Minibinder design against the FMN reductase NtaB

The target was FMN reductase (NADH) NtaB from Alphaproteobacteria.

Target sequence: MSEQAQIFDPAEADPRSFRDALGKFATGVTVITCMTPTGPIGITANSFASLSLTPPLVLWSPAKRSSRYPFYVAADYFAIHVLGAGQAALSSGFARSGDAFGAIDWRESAHRTPLIEGCLSRFECRNIAQHDGGDHTVVIGQVIEVETRDGAPLIFSAGQFGTFDG

Starting design: MERIVYSDETYSRIFRYLYRTFGFNLSGNSRYGYYLEDEDVDAFFDVFDEAYERTGSVDRALEAAKRYARRRFGVR

The two are predicted to dock like this:
């Protein structure tokens, strides 16, 4: 019963300690797509959050060190795909490479946004704002189209995929 | 691109190693102390895939990929 809590200043502790504490927060899994001059790209991320209902706004946070980062801050449109249970392979594909479209069903929207078929939810967004977040940029999207379907979500916590059957 | 598709459980085993060893998460590959580029993650999976094709074993594929990562990145 007497498990001691870890208390630390993240600026002074082993950097791993802060990341491990953040990892206690289970998230959904998303793949976020945009068009570049050389073709579509995607990126797996778990920083997605809702922001506003009126207007309909969402956010996510690309890392500045990512080679894909410049494309997402420059793109006028992007799409956020919430993954369902059983889609860890899709998550892995875009964690490995921005160019993982060859083996999946996808199409372009009217705005040339790459849209992946078959995900639990999909939010096509206009890129309306970027805010400095230290080693990340917070990207805010205004949602202009939603596709959604029934199903269980893909959940990620501390390196493990799971699902929720509520 | 012809990737092997594994179960969610197998991906969990792979990503748990990457998380514990490099702090790899899904949010744009952020690190405190280590950084894995797309190519590094892809190379790790290439070793895993090749070992799995050879052995049919997730355990052996993961061990091969871990050995590659320890050698490539100098982790202990």
């Amino acid at each position: 019963m007497s498990e001691q809590a870890q208390i630390f200043d993240p600026a002074e502790a082993d950097p791993r300690s802060f990341r491990d504490a953040l990892g206690k927060f289970a998230t959904g899994v998303t793949v976020i797509t945009c068009m570049t001059p050389t073709g579509p790209i995607g990126i797996t991320a778990n920083s997605f959050a809702s922001l506003s209902l009126t207007p309909p706004l969402v956010l996510w946070s690309p890392a500045k060190r990512s080679s894909r980062y410049p494309f997402y801050v420059a793109a006028d449109y992007f799409a956020i795909h919430v993954l369902g249970a059983g889609q860890a392979a899709l998550s892995s594909g875009f964690a490995r490479s921005g160019d993982a479209f060859g083996a999946i069903d996808w199409r372009e929207s009217a705005h040339r946004t790459p849209l992946i078929e078959g995900c639990l939810s999909r939010f096509e967004c206009r890129n309306i704002a970027q805010h400095d977040g230290g080693d990340h940029t917070v990207v805010i999207g205004q949602v202009i189209e939603v596709e959604t379907r029934d199903g269980a979500p893909l959940i990620f916590s501390a390196g493990q995929f799971g699902t929720f059957d509520g | 691109m012809e990737r092997i598709v594994y179960s969610d459980e197998t991906y969990s085993r792979i990503f748990r190693y990457l998380y514990r060893t490099f702090g790899f998460n899904l949010s744009g590959n952020s690190r405190y102390g280590y950084y894995l580029e797309d190519e590094d993650v892809d190379a790790f999976f290439d070793v895993f895939d090749e070992a799995y094709e050879r052995t049919g074993s997730v355990d052996r594929a993961l061990e091969a990929a871990k050995r590659y990562a320890r050698r490539r990145f100098g982790v202990r």

All structures and binding effects here were model predictions, and experiments might show something different.

Candidate 1 changed the starting design by D to T at position 8, in the first helix, and F to L at position 45, in the second. D8 had hydrogen-bonded to the backbone of target G86 and A88, and F45 had rested against target R96. The result was likely a better binder than the start and became the template. T8 gave up those hydrogen bonds but packed against target A88 and F161, while L45 stayed on R96. Threonine's methyl group may have suited this nonpolar patch better than a charge, though neither swap was tested alone.

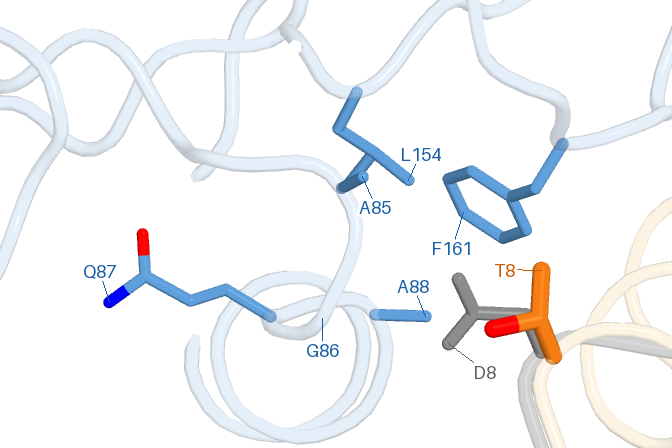
D to T at position 8 near target G86, A88 and F161, with the old side chain gray, the new one orange and target residues blue. Here and below, any dashes link polar atoms that lie close in one sampled model; a bond that most other predictions lack is treated as absent in the text.

Candidate 2 combined V to T at position 5, Y to F at position 11 and E to K at position 37. Y11, in the first helix, had lain against target A88, A89, S92 and F161, while loop residues V5 and E37 had grazed target A89 and R65, respectively. With these swaps in place, predicted binding was far weaker than for the template. The model found no reliable pose. Losing the tyrosine hydroxyl or putting lysine beside an arginine could have hurt, but the causes could not be separated.

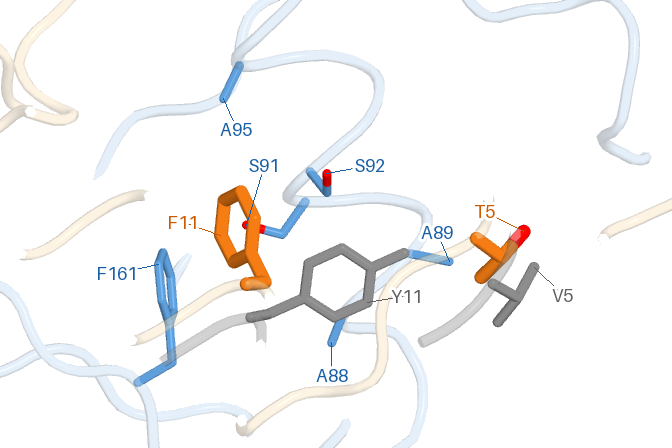
Y to F at position 11 and V to T at position 5, with target A88, A89, S92 and F161.

Candidate 3 carried Y to I at position 19 and D to E at position 42. Y19, in the first helix, had covered target A158 and G159 and hydrogen-bonded to the backbone of target R19. D42, in the second, had formed a salt bridge with target R96. The resulting design was predicted to bind far more loosely than the template. Its placement on the target was uncertain. Isoleucine may have lacked the ring's reach, or the longer glutamate may have fitted poorly around R96.

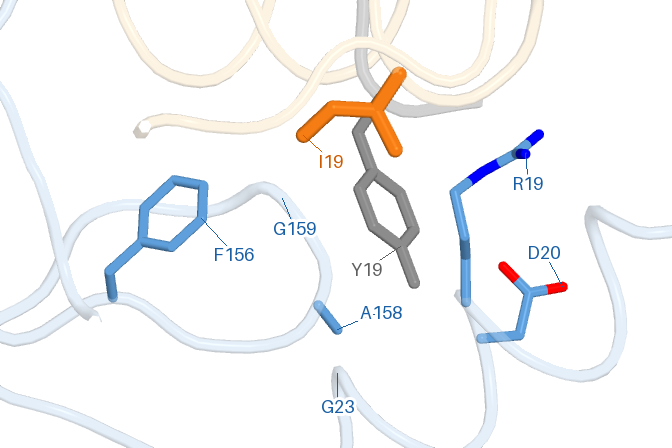
Y to I at position 19, with target R19, A158 and G159.

Candidate 4 swapped R to Y at position 3, in the N-terminal loop, where the arginine had sat against the equally positive target R96. Computed affinity rose relative to the template, and this candidate replaced it. Y3 packed against target G93 and R96, and binder V5 settled onto target A89. The swap probably relieved charge repulsion while supplying a flat ring that could lie over glycine and alongside arginine.

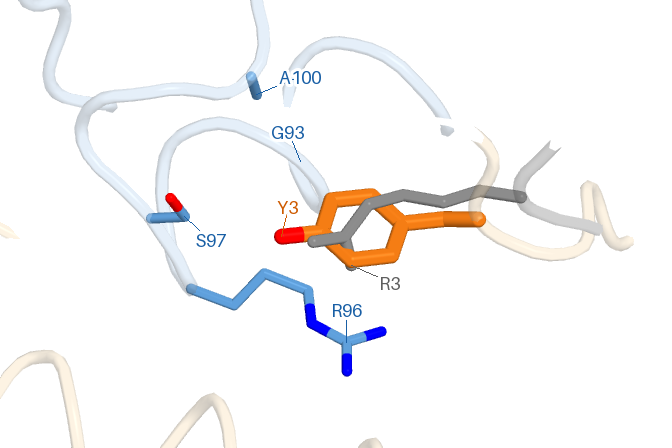
R to Y at position 3, with target G93, R96 and A100.

Candidate 5 swapped N to K at position 25, in the loop after the first helix, where the asparagine had hydrogen-bonded to target N46. Its predicted affinity came out far behind the template's. K25 lay against target R19 instead, the binder shifted, and a salt bridge between binder E37 and target R65 was lost. A short, neutral amide apparently held this loop better than a long, positive side chain next to an arginine.

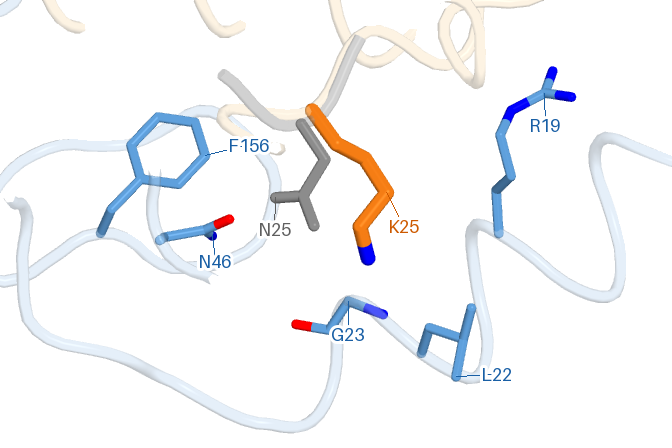
N to K at position 25, with target R19 and N46.

Candidate 6 combined R to Q at position 20, V to W at position 41 and D to E at position 49. Binder R20, in the first helix, had only brushed target R16 and R19. In the second helix, V41 had packed against target R96 and D49 had formed a salt bridge with it. This was likely a much poorer binder than the template. No dependable pose emerged. Tryptophan may have crowded R96, although either of the other swaps could have contributed.

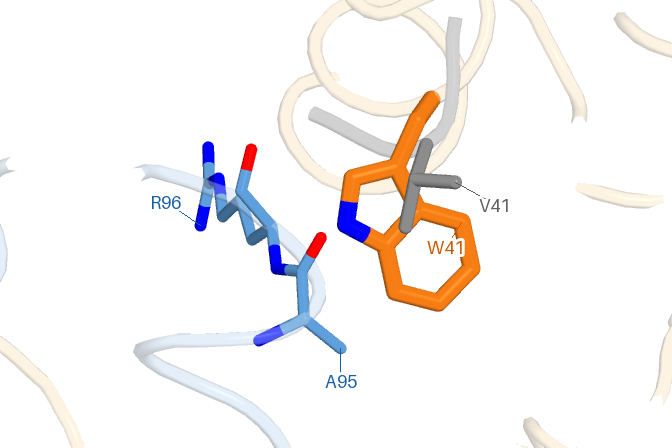
V to W at position 41, with target A95 and R96.

Candidate 7 made the single swap D to Y at position 49, where the aspartate had paired with target R96. With tyrosine in place, modelled binding was far weaker than for the template. The binder could no longer be placed with confidence. That suggested the small acid mattered even with binder D42 and D46 also pairing with R96, and that a ring could not stand in for it on this side of the arginine.

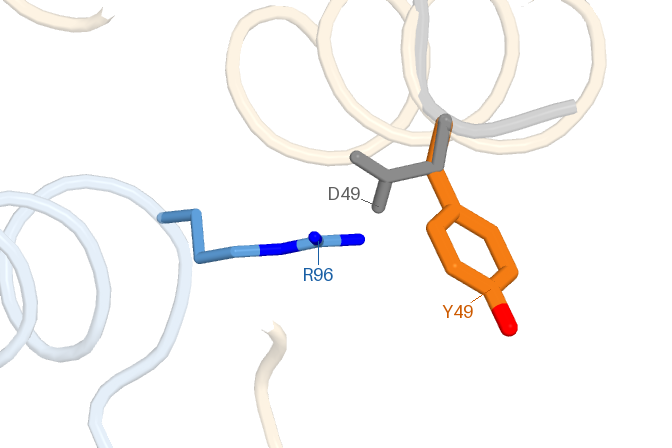
D to Y at position 49, with target R96.

Candidate 8 swapped Y to L at position 3, where the ring had rested on target G93 and R96. The design was predicted to be a looser binder than the template. L3 made no lasting contact with the target, and binder T8 came away from target A88. Leucine avoided charge repulsion just as tyrosine did, so the ring's own packing probably accounted for part of the earlier gain.

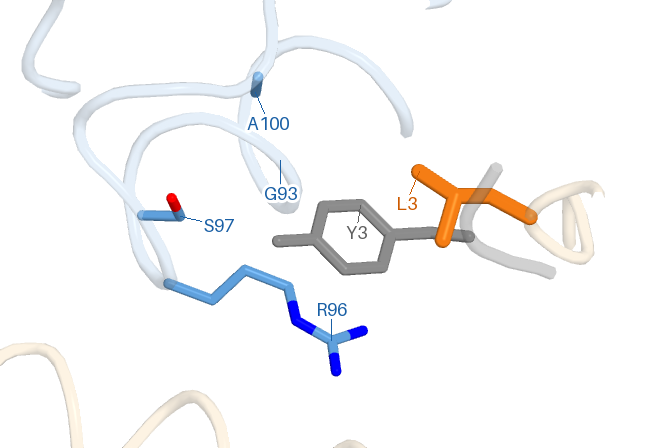
Y to L at position 3, with target G93, R96 and A100.

Candidate 9 swapped E to N at position 39, in the second helix, where the glutamate had only skimmed target S67. Predicted affinity stayed about level with the template, which was retained. N39 had no persistent target contact, consistent with a peripheral position whose charge contributed little.

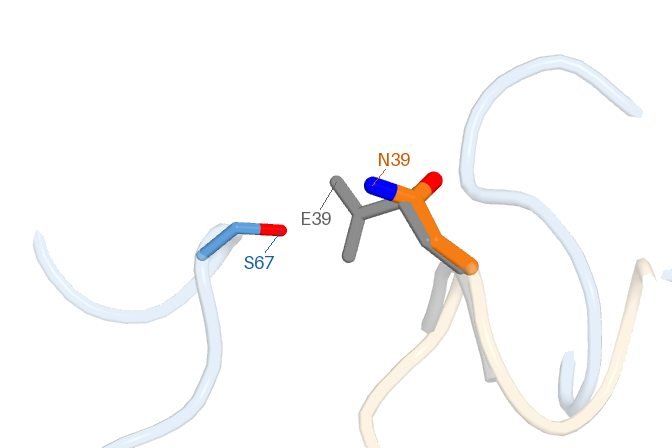
E to N at position 39, with target S67.

Candidate 10 carried F to L at position 15 and F to W at position 24. F15, in the first helix, had packed against target S92, A95 and F161, while loop residue F24 had lightly touched A95. Computed affinity came out behind the template's. L15 kept F161 and reached target F156 but left S92 and A95. W24 packed against A95, and binder N25 lost its hydrogen bond to target N46. Leucine may have filled the site less fully than a ring, though the tryptophan could also have disturbed the loop.

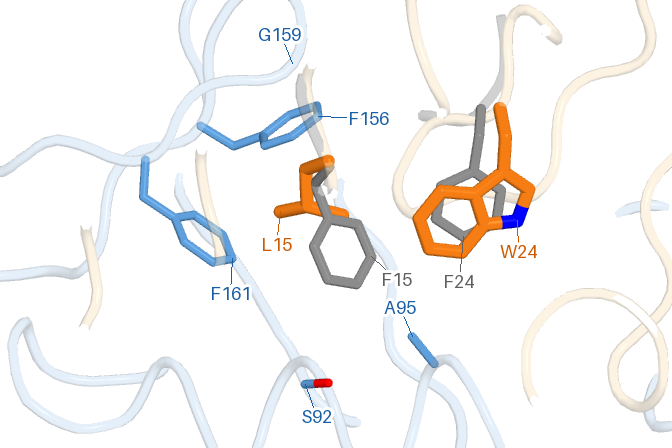
F to L at position 15 and F to W at position 24, with target S92, A95, F156 and F161.

Candidate 11 combined F to M at position 15, R to K at position 20 and N to G at position 29. F15 had spanned target S92, A95 and F161, binder R20 had been at the fringe of target R16 and R19, and loop residue N29 had grazed target N46 and H136. This was likely a poorer binder than the template. K20 remained marginal, and the backbone of G29 hydrogen-bonded to target S47. Like leucine, M15 traded S92 and A95 for F156, and the bond from binder N25 to target N46 again disappeared. The repeat pointed to a need for the ring at 15, without isolating it.

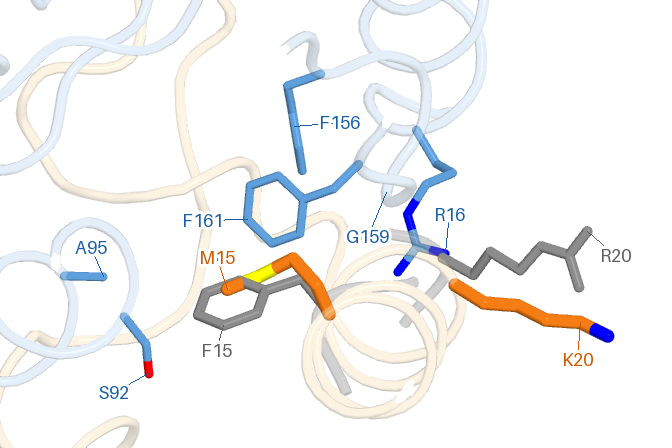
F to M at position 15 and R to K at position 20, with target R16, S92, A95, F156 and F161.

Candidate 12 carried Y to T at position 11 and Y to W at position 32. Y11 had covered target A88, A89, S92 and F161, and loop residue Y32 had leaned on target R19 and L22. With both swaps in place, predicted binding was far weaker than for the template. T11 reached only A88 and F161, and W32 made just glancing contact. Binder D38 gained hydrogen bonds to target S66 and S67, but V5 left target A89 and V41 left target R96. Threonine was probably too small for this surface, although W32 may have shared the blame.

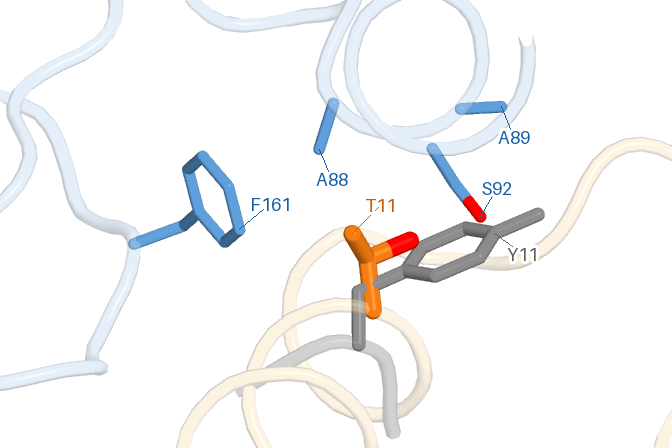
Y to T at position 11, with target A88, A89, S92 and F161.

Candidate 13 combined the loop swaps M to K at position 1, R to Y at position 31 and Y to Q at position 35. M1 had hovered by target residues D99 to A103, R31 had brushed target L22, D135 and H136, and Y35 had packed against target R65. The design was predicted to bind more tightly than the template and took its place. The backbone of K1 hydrogen-bonded to that of target D99 and G102, Y31 packed against target P15, and Q35 added a hydrogen bond to R65. Binder Y3 also reached target A100. Firmer contacts around the rim plausibly explained the gain, but no single swap could be credited.

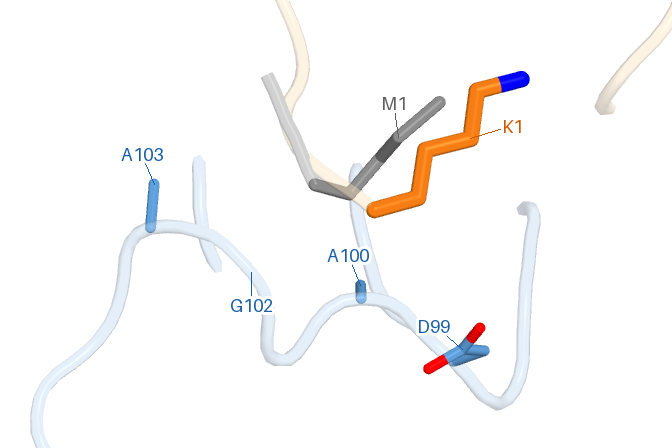
M to K at position 1, with target D99, A100, G102 and A103.

Candidate 14 combined S to N at position 12, Y to W at position 19 and N to T at position 29. S12 had hydrogen-bonded to the backbone of target F161, Y19 had lain over target A158 and G159, and both Y19 and N29 had hydrogen-bonded to target R19. Modelled affinity stayed about level, and the template was kept. N12 preserved the F161 bond, T29 bonded to R19, and W19 spread onto target R19, D20 and G23 while still covering A158 and G159. Binder T8, however, lost its packing on target A88 and F161, which may have offset the broader contact.

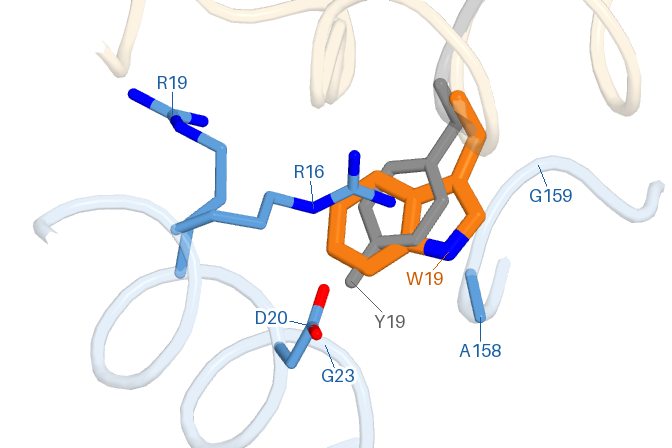
Y to W at position 19, with target R19, D20, G23, A158 and G159.

Candidate 15 swapped E to T at position 37, where the glutamate had formed a salt bridge with target R65. Its predicted affinity came out about even with the template's, and the swap was not carried forward. T37 hardly reached R65, but binder D38 packed against target R68 and E39 hydrogen-bonded to target S67. The salt bridge seemed dispensable, perhaps because these neighbors compensated.

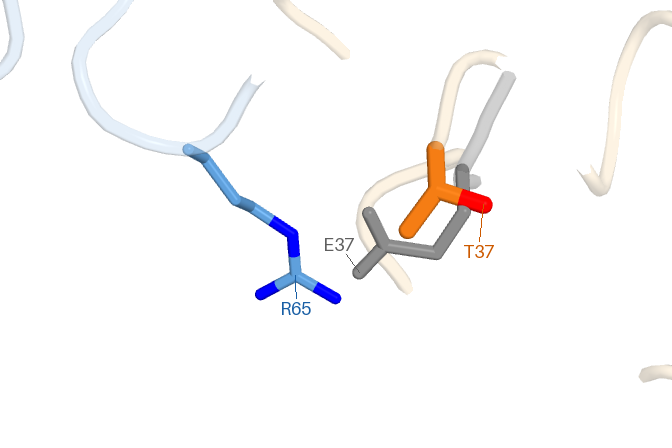
E to T at position 37, with target R65.

The best design overall was candidate 13, which differed from the start by K1, Y3, T8, Y31, Q35 and L45. It had a confidently modelled interface and was predicted to bind far better than the starting design.

Final design: KEYIVYSTETYSRIFRYLYRTFGFNLSGNSYYGYQLEDEDVDAFLDVFDEAYERTGSVDRALEAAKRYARRRFGVR

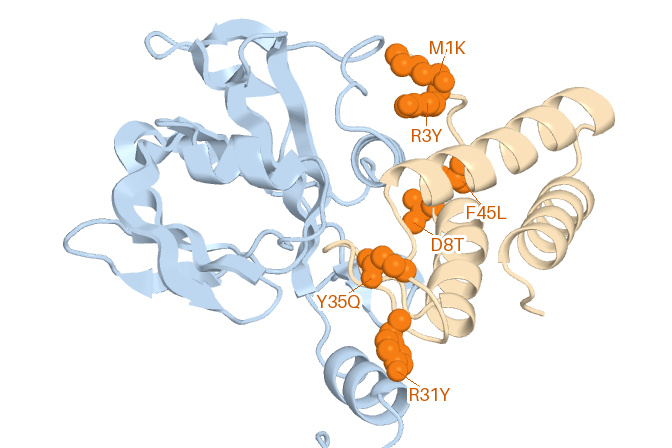
The whole final complex, with the target pale blue, the binder pale orange and the side chains that differ from the start as orange spheres.

Taken together, the predictions favored aromatic residues along the binder's first helix: tyrosine at 11 and phenylalanine at 15 over the target surface around S92 and F161, and tyrosine or tryptophan at 19 over target A158 and G159. Smaller or non-aromatic replacements fared worse, as did phenylalanine at 11, though always alongside other swaps. The following loop did best with asparagine at 25, near target N46. Its neighbor L26, never varied, packed against target V29, T44 to N46, F156 and F161.

Around target R96, the predictions favored a ring at binder position 3, aspartates at 42, 46 and 49, and modest nonpolar side chains at 41 and 45, with the clearest evidence at 3 and 49. Threonine at 8, lysine at 1, tyrosine at 31 and glutamine at 35 were favored as parts of combinations, while the acids at 37 and 39 could each be exchanged for a small polar residue. The clearest things to avoid were a positive charge at 3 or 25, each beside a target arginine, leucine in place of the ring at 3, and a bulky neutral residue in place of D49.